# Fitting a minibinder to an archaeal ACT domain

The target is an ACT domain-containing protein from an unclassified member of Candidatus Micrarchaeota. The sequence used may be just one domain of it.

Target: MKELHVIAANQPGVLAGISDALYAENVNIESIVAESMGDNGVIRLLTRDAVKARKALEGLGYKVMDSDILVLGLADKPGELARISHLLGENGVNIENVYLLSKEQNTTFLAMRVSDYNHARKLLVREVRD

The site combines a helix, the exposed edge of a β-sheet and nearby loops. The starting design, a 90-residue minibinder, lays its second helix across this surface and pairs its first strand with the sheet edge.

Starting binder: DDDKTFADLLLELIEAARDAASSNVSDQEEFQRRLRRLFEALWRLNDYARRHPSDSGFSSSASFKVVAAKDGGRVRVEVYFNGRLVFEVS

Backbone model:
Amino acid sequence: MKELHVIAANQPGVLAGISDALYAENVNIESIVAESMGDNGVIRLLTRDAVKARKALEGLGYKVMDSDILVLGLADKPGELARISHLLGENGVNIENVYLLSKEQNTTFLAMRVSDYNHARKLLVREVRD
Amino acid sequence: DDDKTFADLLLELIEAARDAASSNVSDQEEFQRRLRRLFEALWRLNDYARRHPSDSGFSSSASFKVVAAKDGGRVRVEVYFNGRLVFEVS
């Protein structure tokens, strides 16, 4: 799974145009974030369809940046996220973003962007769900 | 006159969030249409805040964030103002 992001001007129709292009390429959107600040905005897209999404966004002329996303399965019990957060922090890994993907039976699935993807994967061998 | 206030535009964003959250995730055309409305409401609120920084109580760096995510056959929508969650619906 990938997180794609683009920087876009805060102008009329820009955000709607991005949404239309993703739909036209049949991109399955797990999560989409639009954040506006001043004259610019950031669109972040969490998807398993990264090739289609990149095609759609590059077709509009955007420079697309992507990041690897950790998919984690945590036991649905108190303190699991706190434990993971402490483990990463003690090893110098920052949590930059967290997405709730789903809850299934006794497992909560998260998508997480971290400052050091490979290090975090080694620390979280039991939780990673590629 | 016909100019909307910050509160009017925030209400429009909240209503667009309710619409998007009520969409059927299997109806791609409806979901896309409601996402467009949601994004346009976000744009209008940000444009207002940019042009009226004293009205929002913040500098021109005021920020708005909208998260739309599919969650178990429903759509969850979250609205943030300057990093604080101000509205959520699913």

All structures and binding effects here are computed rather than observed. Each variant is compared with its parent, the best design so far, and substitutions are always in the binder.

## The helix and the paired strand

Variant Leu42Val with Ala69Phe, scored against the target, shows a large predicted loss in affinity. In the parent, helix residue Leu42 packs against target Ala34, and strand residue Ala69 against target Ser31. Valine may fall short, or phenylalanine may crowd the sheet, but the variant has no reliable pose to inspect.

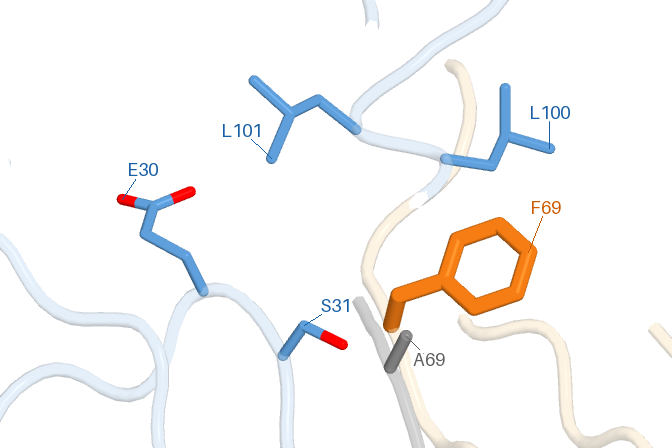
Ala69Phe beside target Glu30, Ser31, Leu100 and Leu101, with the old side chain gray, the new one orange and target residues blue. Each close-up shows one of several predicted models, with close polar atoms joined by dashes; the discussion ignores those that don't recur across predictions.

Judged against the parent, the Glu29Thr and Leu42Arg variant's predicted hold is far looser. Binder Glu29 only grazes target Tyr23, while arginine brings a charge to the nonpolar contact with target Ala34. That makes arginine the likelier culprit, though the model cannot place this variant with confidence.

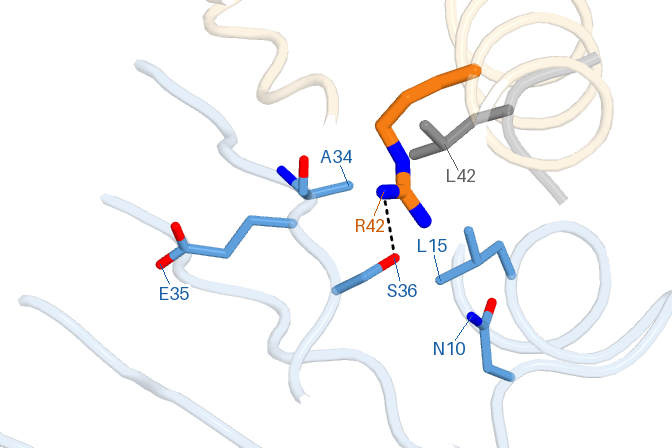
Leu42Arg with target Asn10, Leu15, Ala34, Glu35 and Ser36.

## The ends of the strand

Gln28Asn with Asp71Ile is predicted to be favorable for binding. The shorter binder Asn28 gives up packing on target Tyr23. Where Asp71 merely brushed the target, however, isoleucine packs against target Leu100, and binder Gly72 gains a backbone hydrogen bond to target Leu101. A nonpolar, strand-favoring residue plausibly anchors this end better. The variant becomes the parent.

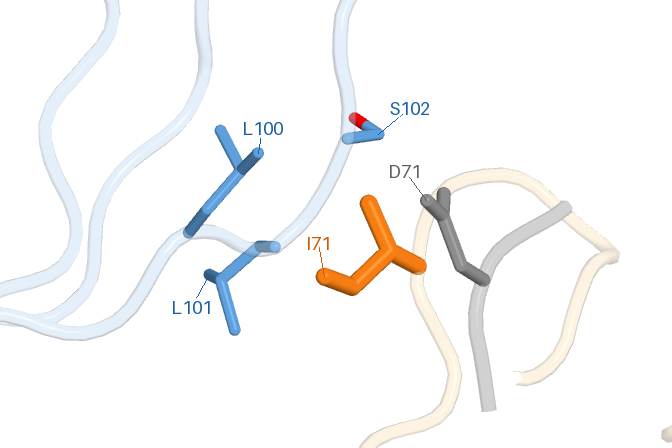
Asp71Ile with target Leu100, Leu101 and Ser102.

Variant Arg50Gln with Phe64Ile brings a predicted gain in affinity. Binder position 50, on the helix, trades a salt bridge with target Asp39 for packing on target Gly38. Strand position 64 keeps its backbone hydrogen bond to target Ser36. These contacts do not explain the gain. Both substitutions carry forward.

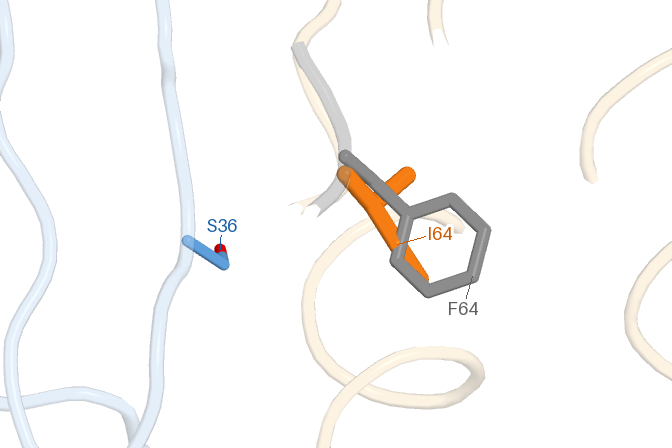
Phe64Ile with target Ser36.

## Along the sheet edge

With Val67Thr and Lys70Glu, the modelled hold is much looser than the parent's. Binder Val67 packs on target Val33, while Lys70 hydrogen-bonds to target Asn28, packs on target Ile29 and pairs its backbone with target Glu30. Threonine makes a greasy contact more polar, and glutamate puts a negative charge near another. Either could hurt, and no dependable pose emerges.

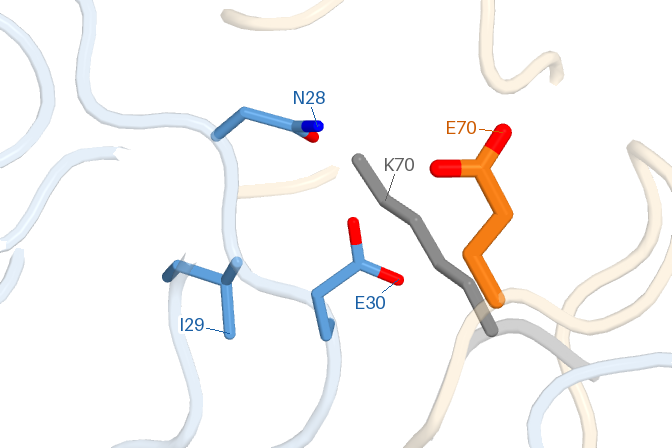
Lys70Glu with target Asn28, Ile29 and Glu30.

Ser63Leu with Lys70Arg is predicted to be strongly unfavorable. In the loop before the strand, leucine keeps serine's contact with target Glu35 but loses target Met37. Arginine preserves the backbone bond to target Glu30, yet drops lysine's contacts with target Asn28 and Ile29. Positive charge alone may not be enough here.

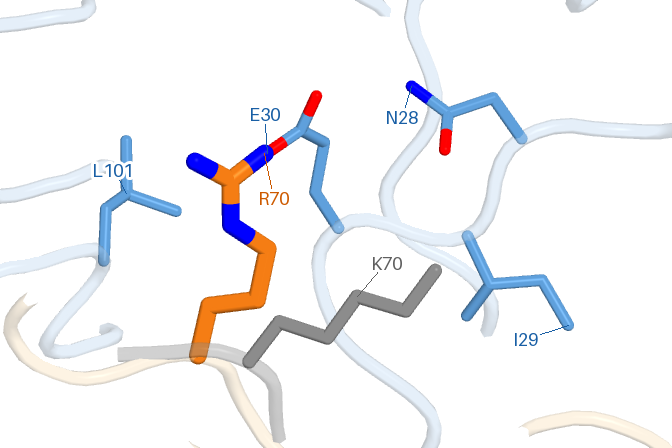
Lys70Arg with target Asn28, Ile29, Glu30 and Leu101.

Variant Ala62Ser with Ala68Ser shows a loss in computed affinity. Binder position 62 still only skims target residues 36 to 38, and position 68 keeps its backbone bond to target Ile32. The contacts offer no explanation, although a hydroxyl without a partner could be costly beside isoleucine.

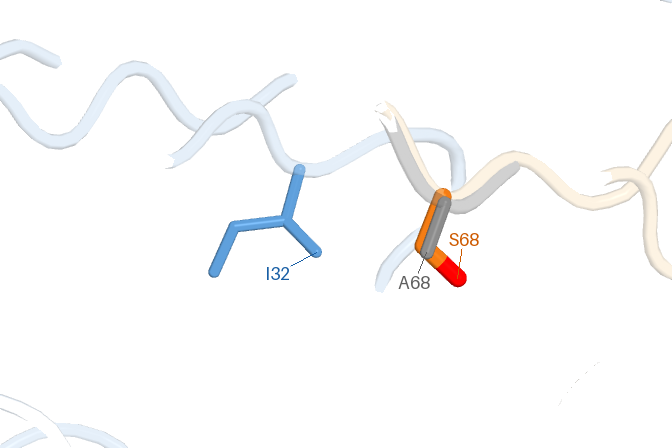
Ala68Ser with target Ile32.

## The helix tip and the strand's exit

Next to the parent, the Trp43Leu and Lys70Asn variant is predicted to hold far more loosely. Late in the binder helix, tryptophan covers target Asn10, Gln11, Leu15 and Ser36, whereas leucine reaches only Asn10 and Leu15. Asparagine, like arginine, keeps the backbone pairing at position 70 but loses lysine's other contacts. Either loss could matter.

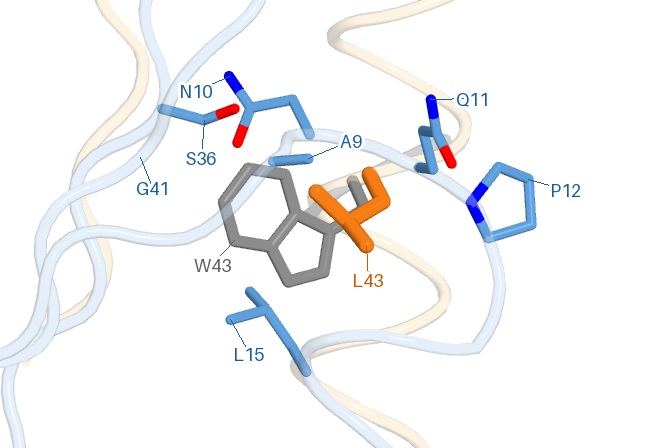
Trp43Leu with nearby target residues, including Asn10, Gln11, Leu15 and Ser36.

Val67Ile with Gly72Ser is about neutral for predicted binding. Isoleucine packs on target Val33 as valine does. Just past the strand, serine retains the backbone bond to target Leu101, and adds packing on target Ser102 and a hydrogen bond to the backbone of target Lys103. The extra contacts bring no clear benefit, and the parent stays.

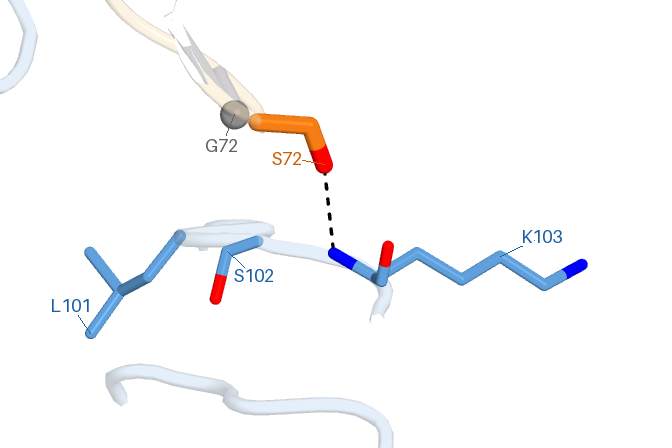
Gly72Ser with target Leu101, Ser102 and Lys103.

## The helix's nonpolar face

Variant Phe39Ala with Ser63Phe gives a steep predicted drop in affinity. Binder Phe39 bridges the target's helix and sheet, touching Leu15, Ile32 and Ala34, and alanine would likely leave a cavity. Phenylalanine at 63 also adds bulk beside target Glu35 and Met37. The resulting complex is too uncertain to read.

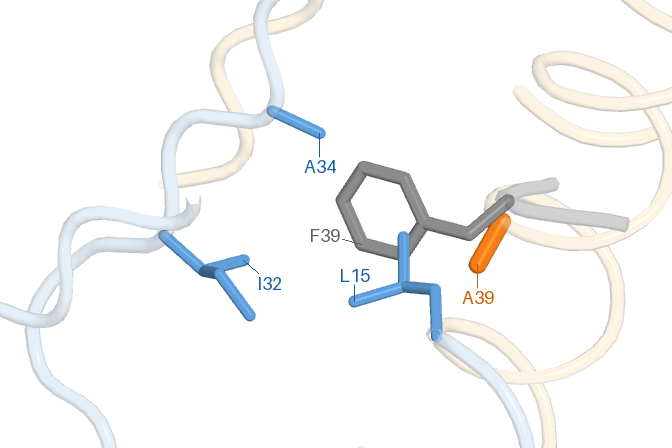
Phe39Ala with target Leu15, Ile32 and Ala34.

The Phe31Leu and Phe39Leu variant's computed hold is far looser than the parent's. Binder position 31 loses its packing on target Ile29, and Leu39 only grazes the patch that phenylalanine fills. Since both replacements remain hydrophobic, the problem is probably size and shape.

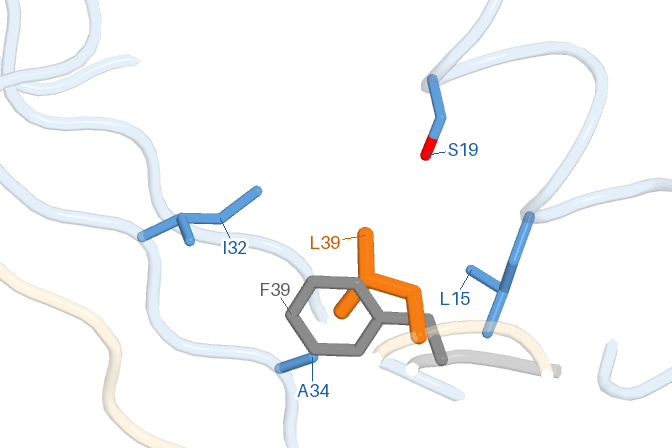
Phe39Leu with target Leu15, Ser19, Ile32 and Ala34.

Asn28Asp with Leu35Phe is predicted to be highly unfavorable. Binder Asn28 makes only glancing contact with target Tyr23 and Asn26, while Leu35 rests on target Ile32. A ring may not fit there, or the new charge may be unwelcome. Without a trustworthy pose, both remain guesses.

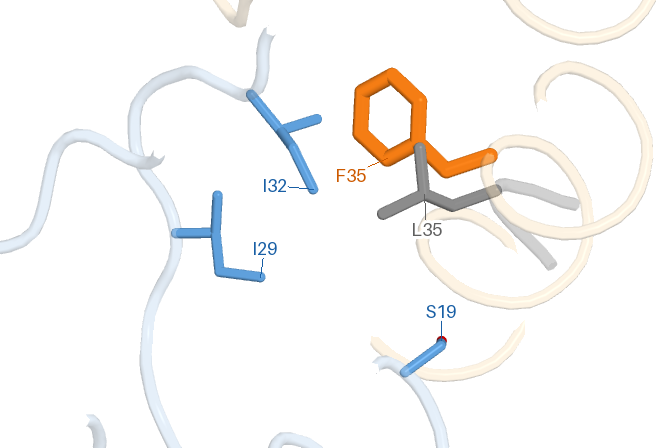
Leu35Phe with target Ser19, Ile29 and Ile32.

Variant Leu42Ala with Asn46His registers a predicted loss in affinity. Alanine no longer reaches target Ala34. A helical turn later, histidine keeps contact with target Ser36 and adds target Gly38, but gives up asparagine's hydrogen bond to target Asn10. Together with the valine and arginine variants, this suggests that position 42 needs leucine's nonpolar reach.

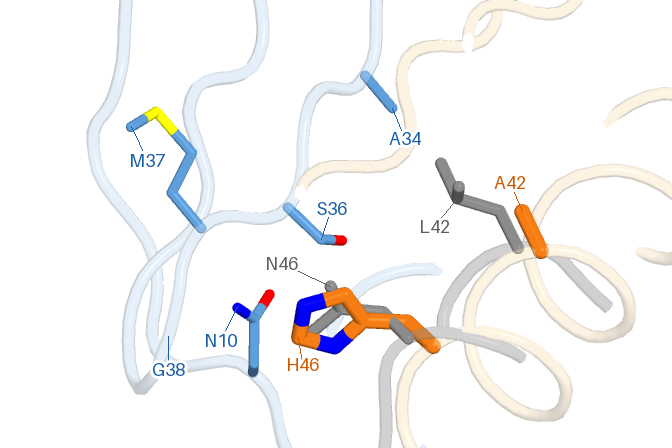
Asn46His and Leu42Ala with target Asn10, Ala34, Ser36, Met37 and Gly38.

## The strand's side chains

Measured against the parent in the model, the Val67Ile and Ile71Leu variant holds more loosely. Ile67 again packs on target Val33. Leu71 loses target Leu100, and binder Gly72 loses its backbone bond to target Leu101. Because Val67Ile also appears in a neutral variant, suspicion falls on leucine, which lacks isoleucine's strand-favoring β-branch.

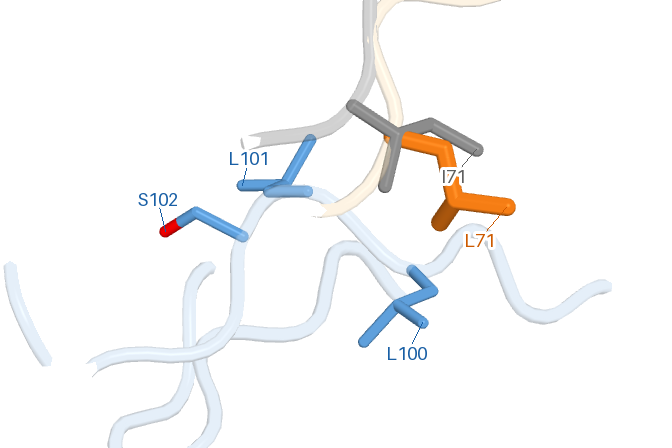
Ile71Leu with target Leu100, Leu101 and Ser102.

## Where the helix meets the target's loops

Trp43Asn with Asn46Tyr is favorable for predicted binding. Asn43 gives up tryptophan's contacts with target Asn10 and Ser36, but touches target Pro12 and hydrogen-bonds to the backbone of target Gly13 and Leu15. Tyr46 replaces asparagine's hydrogen bond to target Asn10 with packing on Asn10, Ser36 and Met37, and bonds to the backbone of target Gly38. The new ring seems to cover ground that the old one vacates. This pair joins the parent.

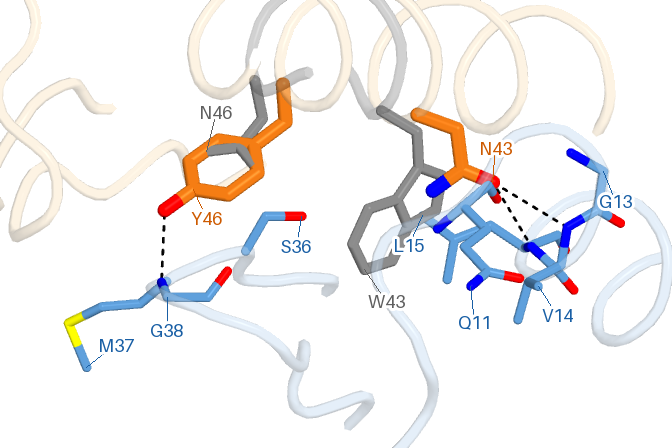
Trp43Asn and Asn46Tyr with nearby target residues, including Gly13, Leu15, Ser36, Met37 and Gly38.

Variant Gln32Asn with Asp47Gln yields a gain in modelled affinity. Asn32 keeps glutamine's packing on target Tyr23 and adds hydrogen bonds to the backbone of target Leu22 and Val27. Gln47 exchanges aspartate's contact with target Pro12 for a bond to the backbone of target Asn10. Both amides plausibly satisfy exposed backbone groups, outweighing a few contacts lost elsewhere. Both are kept.

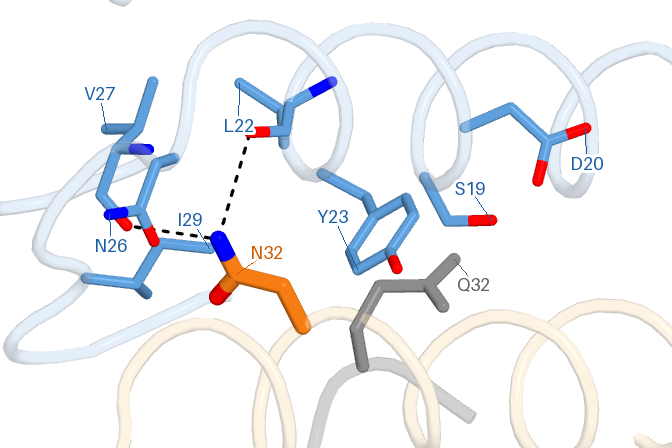
Gln32Asn with nearby target residues, including Leu22, Tyr23 and Val27.

## The assembled interface

That variant is the best overall, with a confidently modelled interface and much stronger predicted binding than the start. It carries Gln28Asn, Gln32Asn, Trp43Asn, Asn46Tyr, Asp47Gln, Arg50Gln, Phe64Ile and Asp71Ile.

Final binder: DDDKTFADLLLELIEAARDAASSNVSDNEEFNRRLRRLFEALNRLYQYAQRHPSDSGFSSSASIKVVAAKIGGRVRVEVYFNGRLVFEVS

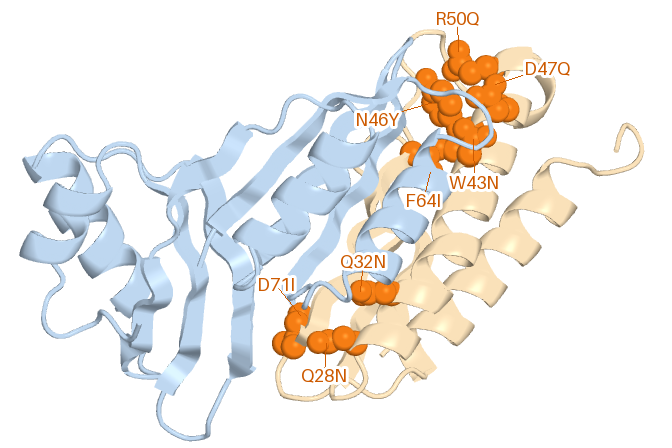
The final complex, with the target pale blue, the binder pale orange and side chains that differ from the start as orange spheres.

## What this target wants

Every substitution was tested in a pair, so preferences at single positions are inferences. The predictions favor a strand whose backbone pairs with the target's sheet edge through binder positions 64, 66, 68 and 70. Along it, they favor valine or isoleucine at 67, alanine at 68 and 69, lysine at 70, and isoleucine at 71 against target Leu100.

On the binder helix, they favor Phe31, Leu35, Phe39 and Leu42 over the nonpolar patch formed by target Leu15, Ile29, Ile32 and Ala34. Around that core, Asn32 and Gln47 bond to target backbone, Tyr46 (introduced with Asn43) covers the loops, and the untested Arg36 forms a salt bridge with target Asp20.

The predictions argue against shrinking the helix's core side chains, charging position 42, replacing Lys70, or adding bulk at 35, 63 or 69. Even swaps that preserve charge or hydrophobicity can accompany weaker predicted binding, so shape appears to matter as much as chemical class.